# Fitting a nanobody to a GIY-YIG domain protein

A phenylalanine on a strand of the target, a GIY-YIG domain-containing protein from the Bacteroidota/Chlorobiota group, lies among the nonpolar side chains of a designed nanobody. All structures here are computed, and every outcome is inferred from them rather than measured.

Target sequence: MFDELEKYKQKDHFFFMGEEEEIYSVCNAPRAESGVYIVYALQGGGIELVYIGSSGKVNNKGKIRHQLGGLYDEIVGLHMFAKETRKKSLGQKLKAEKIEALDVYWYVTLDSENKDIPLFVKATIMQRFYEMSGRLPRWNKEF

Starting nanobody: DVQLVESGGGLVQPGGSLRLSCAASESVSSGAWSAWYRQGPGEQRELVAVISSKGRTYYADSVKGRFTISRDNAKNMVYLLMSNLRPEDTAVYYCNRQGATPWGQGTQVTVSS

In silico complex, binder last:
Amino acid sequence: MFDELEKYKQKDHFFFMGEEEEIYSVCNAPRAESGVYIVYALQGGGIELVYIGSSGKVNNKGKIRHQLGGLYDEIVGLHMFAKETRKKSLGQKLKAEKIEALDVYWYVTLDSENKDIPLFVKATIMQRFYEMSGRLPRWNKEF
Amino acid sequence: DVQLVESGGGLVQPGGSLRLSCAASESVSSGAWSAWYRQGPGEQRELVAVISSKGRTYYADSVKGRFTISRDNAKNMVYLLMSNLRPEDTAVYYCNRQGATPWGQGTQVTVSS
């Protein structure tokens, strides 16, 4: 969907298929890397982009600040949901919305080849989504 | 790098059946998901089917009831059984598996009288 993400060499995706799986066992995102991730919901035979997220920061001295657990922990910690609703399992949340699966794409944007600030990349793809659809992804409540 | 080779495509009449196969060059993790995608002429690649490590499946609405994804872990194979084929199923079909390099050559399926 987003051509600007094709340049990142460290990238992959995974599926989470619901109740009999735990997201920590299927998530293949790196624990020590920073970048962006995109969550697609597979529902009713269709696909909807539902969330755009990021992990990692650069400070005013140019240092990369990887969050503990990197992209892995950001995704597995369910930061796509409000803190107060993270108590329910991901499987229960998906069942409540009648979502059959998630397809989660992640991209390392800060590495030896690319020095792209994760929040900037997130903002860029969020802006493109807004231009195409007139709204944010439905799990990104505000931006 | 684990490479994937798709096979089993061909020319078939409407209403016909084919079974696509996806072979990996090396063993893939036994807990891995597998998926089939397709790309028609002038179209973007689209998801067709997924099978989870636990055997749960998901199908695109356009293929539900006609296609079946399956796997044989002992042979390190993933299959797509396609039945009641229609002209709109004409595409290059690609498999993808967790841990493998995606988007190989694919296998052409052509549904035509």
């Amino acid at each position: 969907m987003f051509d600007e993400l094709e340049k990142y060499k460290q990238k992959d995706h995974f599926f989470f298929m619901g109740e009999e799986e735990e997201i920590y066992s299927v998530c293949n995102a790196p624990r020590a890397e920073s970048g962006v991730y995109i969550v697609y919901a597979l529902q009713g035979g269709g696909i909807e982009l539902v969330y755009i997220g990021s992990s990692g920061k650069v400070n005013n001295k140019g240092k990369i600040r990887h969050q503990l657990g990197g992209l892995y922990d950001e995704i597995v910690g369910l930061h796509m949901f409000a803190k107060e609703t993270r108590k329910k399992s991901l499987g229960q949340k998906l069942k409540a919305e009648k979502i059959e699966a998630l397809d989660v794409y992640w991209y390392v944007t800060l590495d030896s080849e690319n020095k792209d600030i994760p929040l900037f990349v997130k903002a860029t793809i969020m802006q493109r989504f807004y231009e195409m659809s007139g709204r944010l992804p439905r799990w990104n409540k505000e931006f | 790098d684990v490479q994937l080779v798709e096979s089993g495509g061909g020319l078939v009449q409407p209403g016909g059946s084919l079974r696509l196969s996806c072979a990996a060059s090396e063993s893939v993790s036994s807990g891995a998901w597998s998926a089939w995608y397709r790309q028609g002429p002038g179209e973007q690649r689209e998801l067709v089917a997924v099978i989870s490590s636990k055997g749960r499946t998901y199908y695109a609405d356009s293929v539900k009831g006609r296609f079946t994804i399956s796997r044989d872990n002992a042979k390190n194979m993933v299959y797509l059984l396609m039945s009641n084929l229609r002209p709109e199923d004409t595409a290059v079909y690609y498999c993808n598996r967790q841990g493998a390099t995606p988007w190989g050559q694919g296998t052409q399926v052509t549904v035509s009288s």

Numbering is sequential along each chain, not by an antibody scheme. The phenylalanine, target F15, meets binder W33 in CDR1, L47 in the framework and V50 in CDR2. Each candidate makes replacements in the parent sequence, the best nanobody so far.

## K54E

K54E is predicted to be deleterious. In CDR2, binder K54 only grazes target E20 and E21, whereas the new glutamate rests against E20. Adding negative charge beside this acidic loop is probably unfavorable.

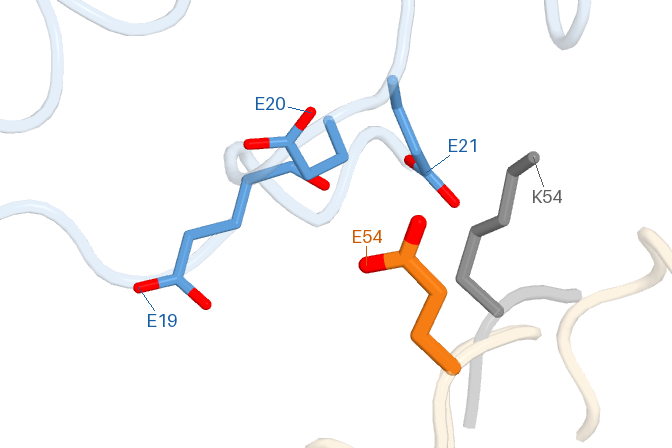
K54E, with the old side chain gray, the new one orange and target E19, E20 and E21 blue. Dashes in these pictures mark polar contacts in a single prediction; the text goes by what most predictions agree on, which may be fewer bonds.

## S52M and Y58K

Together, S52M and Y58K underperform severely in silico. In the parent sequence, binder S52 touches target M17, while binder Y58 lies against target L42, G45 and E100 and hydrogen-bonds to the backbone of G45 and G46. The candidate has no reliable pose, and neither replacement can be blamed alone.

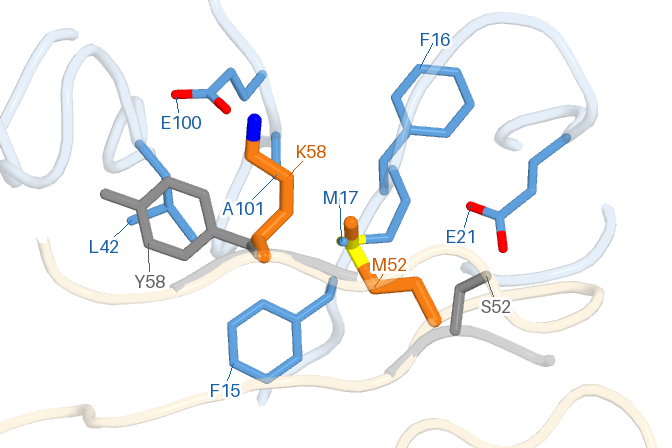
S52M and Y58K overlaid on the parent's pose, near target F15, M17, L42 and E100.

## R56W

R56W underperforms in silico. Binder R56, in CDR2, hydrogen-bonds to the backbone of target M17. Tryptophan keeps contact with M17 and reaches target E100 and A101, but loses that bond, and the extra packing apparently fails to compensate.

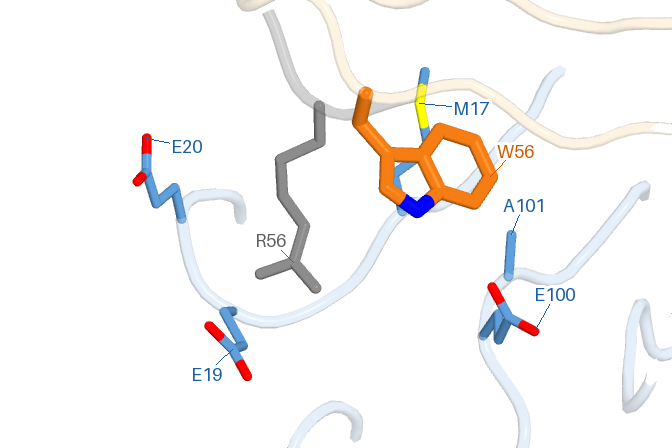
R56W beside target M17, E100 and A101.

## S53A and Y58M

The combination of S53A and Y58M is predicted to be strongly deleterious. Binder S53 only brushes target E21, whereas binder Y58 is extensively engaged, so losing the aromatic ring is the likelier reason that no dependable complex emerges. The pairing leaves this unproven.

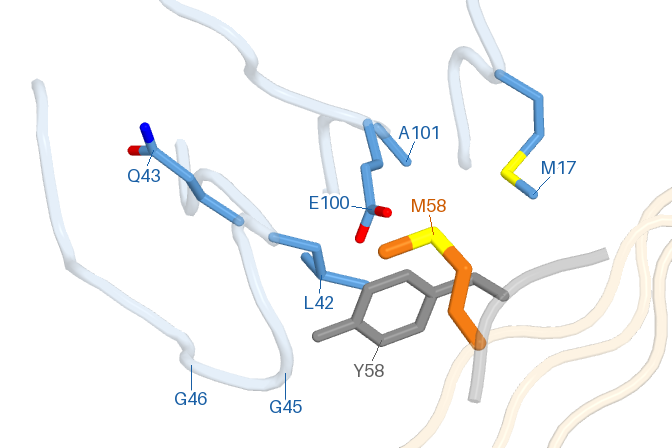
Y58M among target L42, G45, G46 and E100.

## V50L

The conservative replacement V50L is predicted to be deleterious. Leucine contacts target F15 and M17 just as valine does, but binder W33 loses its contact with target H13. The larger side chain may disturb the neighboring fit.

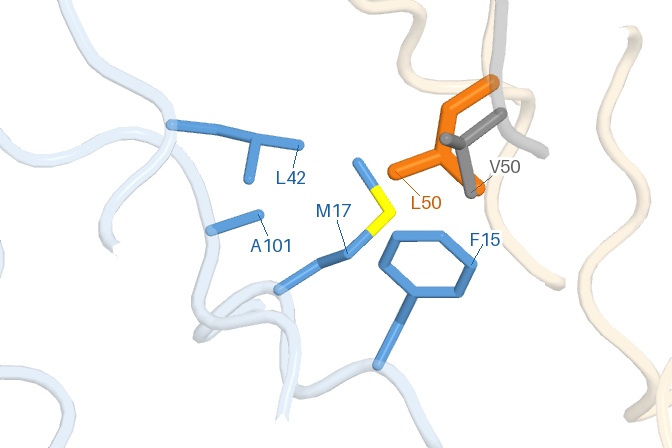
V50L beside target F15, M17 and L42.

## S52D

S52D underperforms the parent sequence in silico. Aspartate retains serine's contact with target M17 but brings a like charge near target E21, and binder R56 loses its bond to the M17 backbone. New contacts, from binder Y37 to target H13 and D103 and from binder Q44 to target M1, seem insufficient to offset this.

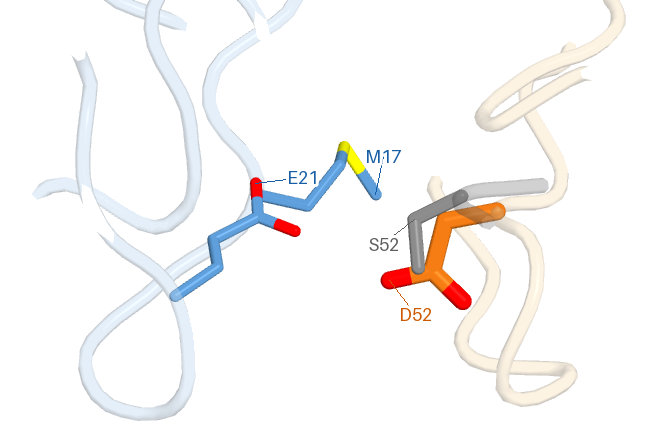
S52D near target M17 and E21.

## S52G

S52G is predicted to be beneficial and joins the parent sequence. Glycine gives up serine's packing and only skims target M17 and E21, but neighboring binder S53 now hydrogen-bonds to E21 through both backbone and side chain. Removing a side chain plausibly gives CDR2 the room or flexibility to settle there.

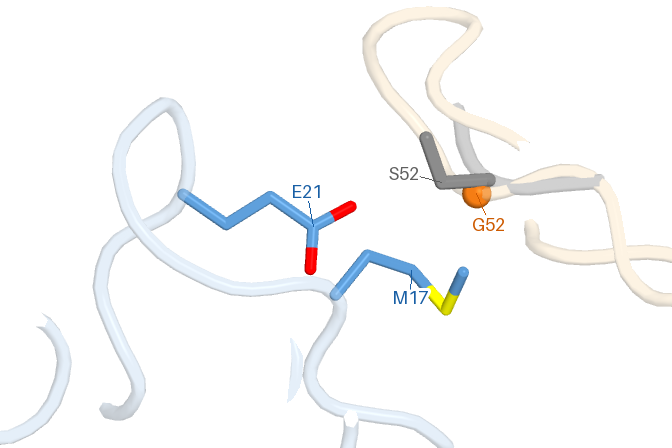
S52G near target M17 and E21.

## W33L

W33L underperforms by a wide margin in silico. The binder's tryptophan spans target H13, F14 and F15, and with leucine the nanobody cannot be placed reliably. A small branched side chain probably cannot cover this stretch of strand.

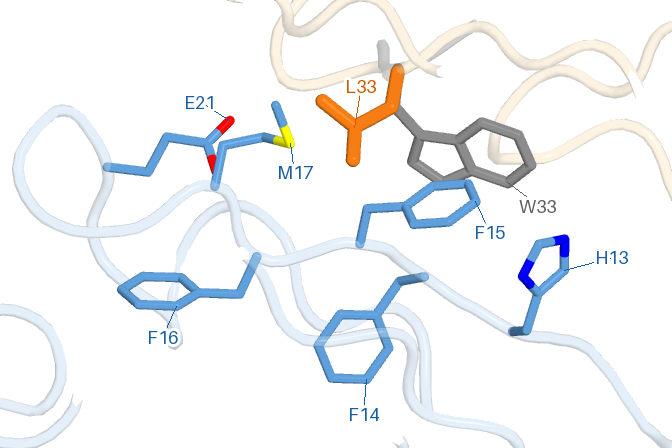
W33L facing target H13, F14 and F15.

## Y58W

Y58W outperforms the parent sequence in silico and is carried forward with S52G. Tryptophan forfeits tyrosine's hydrogen bonds to the target backbone, yet keeps its packing against target L42, G45 and E100 and extends it to G46 and I47. Broad aromatic coverage appears to matter more here than those bonds.

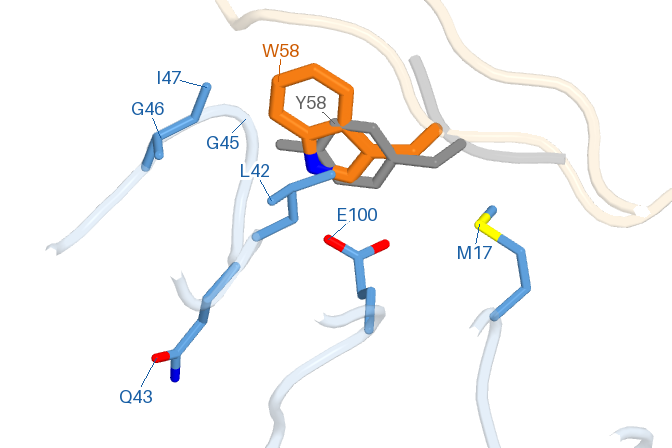
Y58W among target L42, G45, G46, I47 and E100.

## T57V

T57V is predicted to be neutral and is not retained. Threonine and valine have similar shapes, and at this CDR2 position each makes only glancing contact with target M17, suggesting that the hydroxyl contributes little.

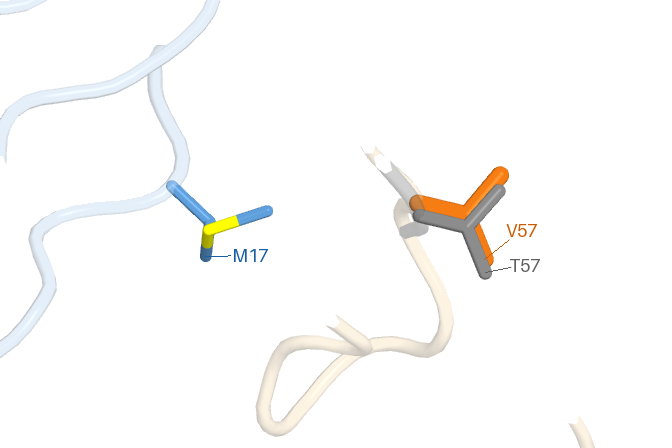
T57V near target M17.

## Y59F

Y59F makes no appreciable difference in silico, so the parent sequence stands. With or without its hydroxyl, this CDR2 residue sits at the edge of the interface, scarcely reaching target G45.

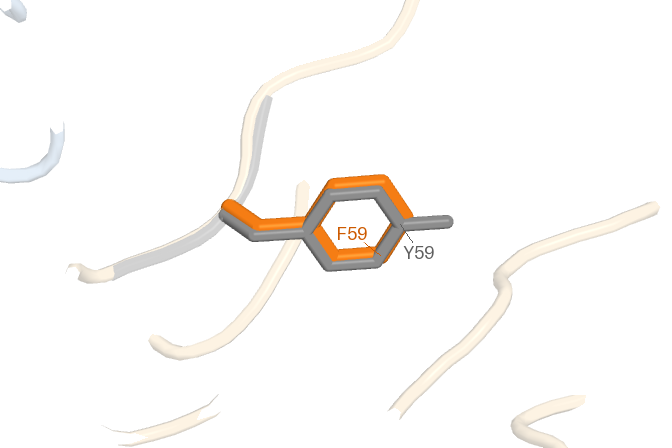
Y59F, with no target residue close enough to be drawn.

## W33M

W33M is predicted to be deleterious. In the current parent sequence, binder W33 lies against target H13 and F15, while methionine reaches only F15. As with leucine, hydrophobicity alone seems a poor substitute for a broad, flat ring.

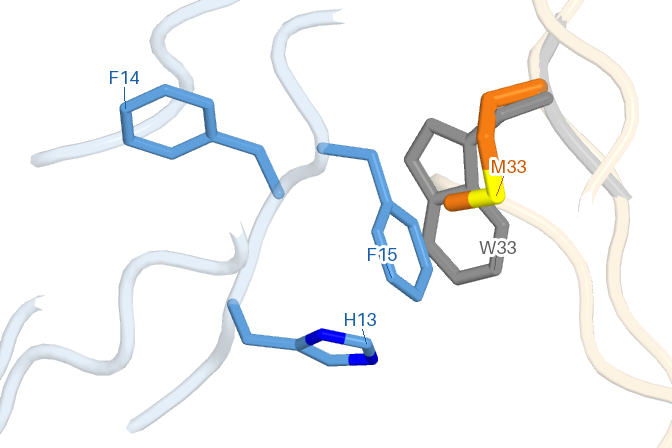
W33M facing target H13, F14 and F15.

## G52N and W58K

The candidate with G52N and W58K underperforms greatly in silico. Asparagine presses on target M17, and lysine touches target M17 and E100 but abandons L42, G45, G46 and I47. Binder S53 loses a hydrogen bond to target E21, and binder K54 its packing against target E20.

Binder Y37 gains contacts with target H13 and D103, and binder K64 a salt bridge to target E100. The losses apparently dominate, though each replacement's share is unknown.

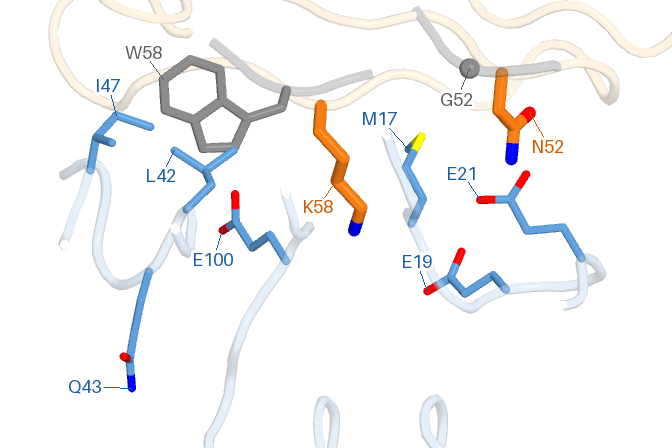
G52N and W58K among target M17, E21, L42, I47 and E100.

## R56V and W58K

Pairing R56V with W58K is predicted to be highly deleterious. No trustworthy pose remains to inspect. Binder R56 now only grazes target M17, G18, E20 and E100 in the parent sequence, so suspicion falls mainly on losing the well-packed binder W58.

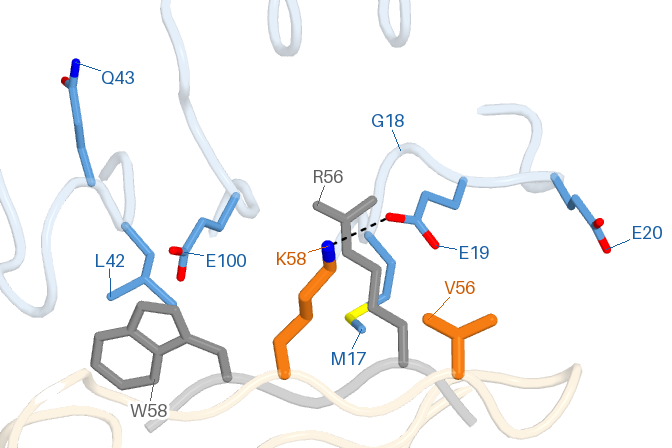
R56V and W58K among target M17, E20, L42 and E100.

## K54G and W58K

K54G with W58K underperforms sharply in silico. The candidate removes both the lysine resting on target E20 and the ring covering target L42 and I47, and its placement is uncertain. Every candidate with lysine at binder position 58 fares far worse, although each carries a second replacement.

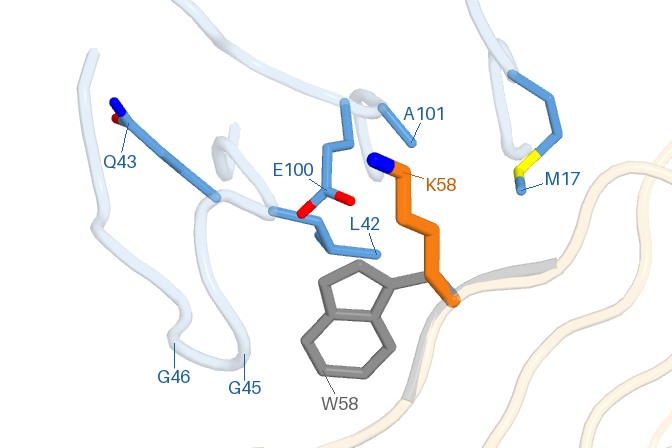
W58K overlaid on the parent's pose, near target L42, G45, G46 and E100.

## R56K and N96D

R56K and N96D together are predicted to be beneficial, and both are kept. Where arginine makes only marginal contacts, binder K56 packs against target M17 and hydrogen-bonds to the backbone of target M17 and E100. In CDR3, binder D96 hydrogen-bonds to target H13, which asparagine hardly reaches in the parent sequence. Lysine suits backbone carbonyls and aspartate can accept a bond from histidine, so either or both may explain the gain.

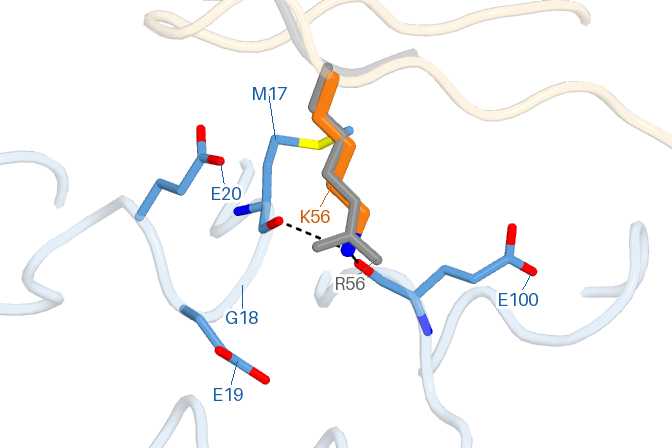
R56K beside target M17, G18, E20 and E100.

## The design with S52G, R56K, Y58W and N96D

The best design carries these four replacements, far outperforms the starting nanobody in silico and has a confidently predicted interface.

Final nanobody: DVQLVESGGGLVQPGGSLRLSCAASESVSSGAWSAWYRQGPGEQRELVAVIGSKGKTWYADSVKGRFTISRDNAKNMVYLLMSNLRPEDTAVYYCDRQGATPWGQGTQVTVSS

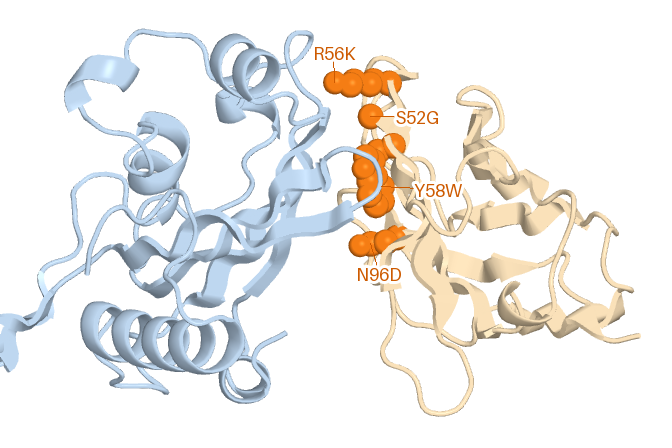
The final complex, with the target pale blue, the binder pale orange and side chains that differ from the start as orange spheres.

The predictions favor a binder anchored by large aromatic side chains: W33 across target H13, F14 and F15, and W58 against target L42, G45 to I47 and E100. Binder A35, L47 and V50 complete the nonpolar surround of target F15, with valine preferred to leucine at 50.

Around this core, they favor glycine at binder position 52, which appears to let S53 bond to target E21, and lysine at 54 beside target E20. Binder K56 and D96, favored as a pair, bond to the target backbone and H13 respectively, while the backbone of binder D61 bonds to that of target G45.

Binder positions 57 and 59 tolerate conservative replacements. The predictions disfavor nonaromatic residues at 33 and probably 58, tryptophan at 56, and acidic side chains at 52 or 54, next to the target's acidic loop.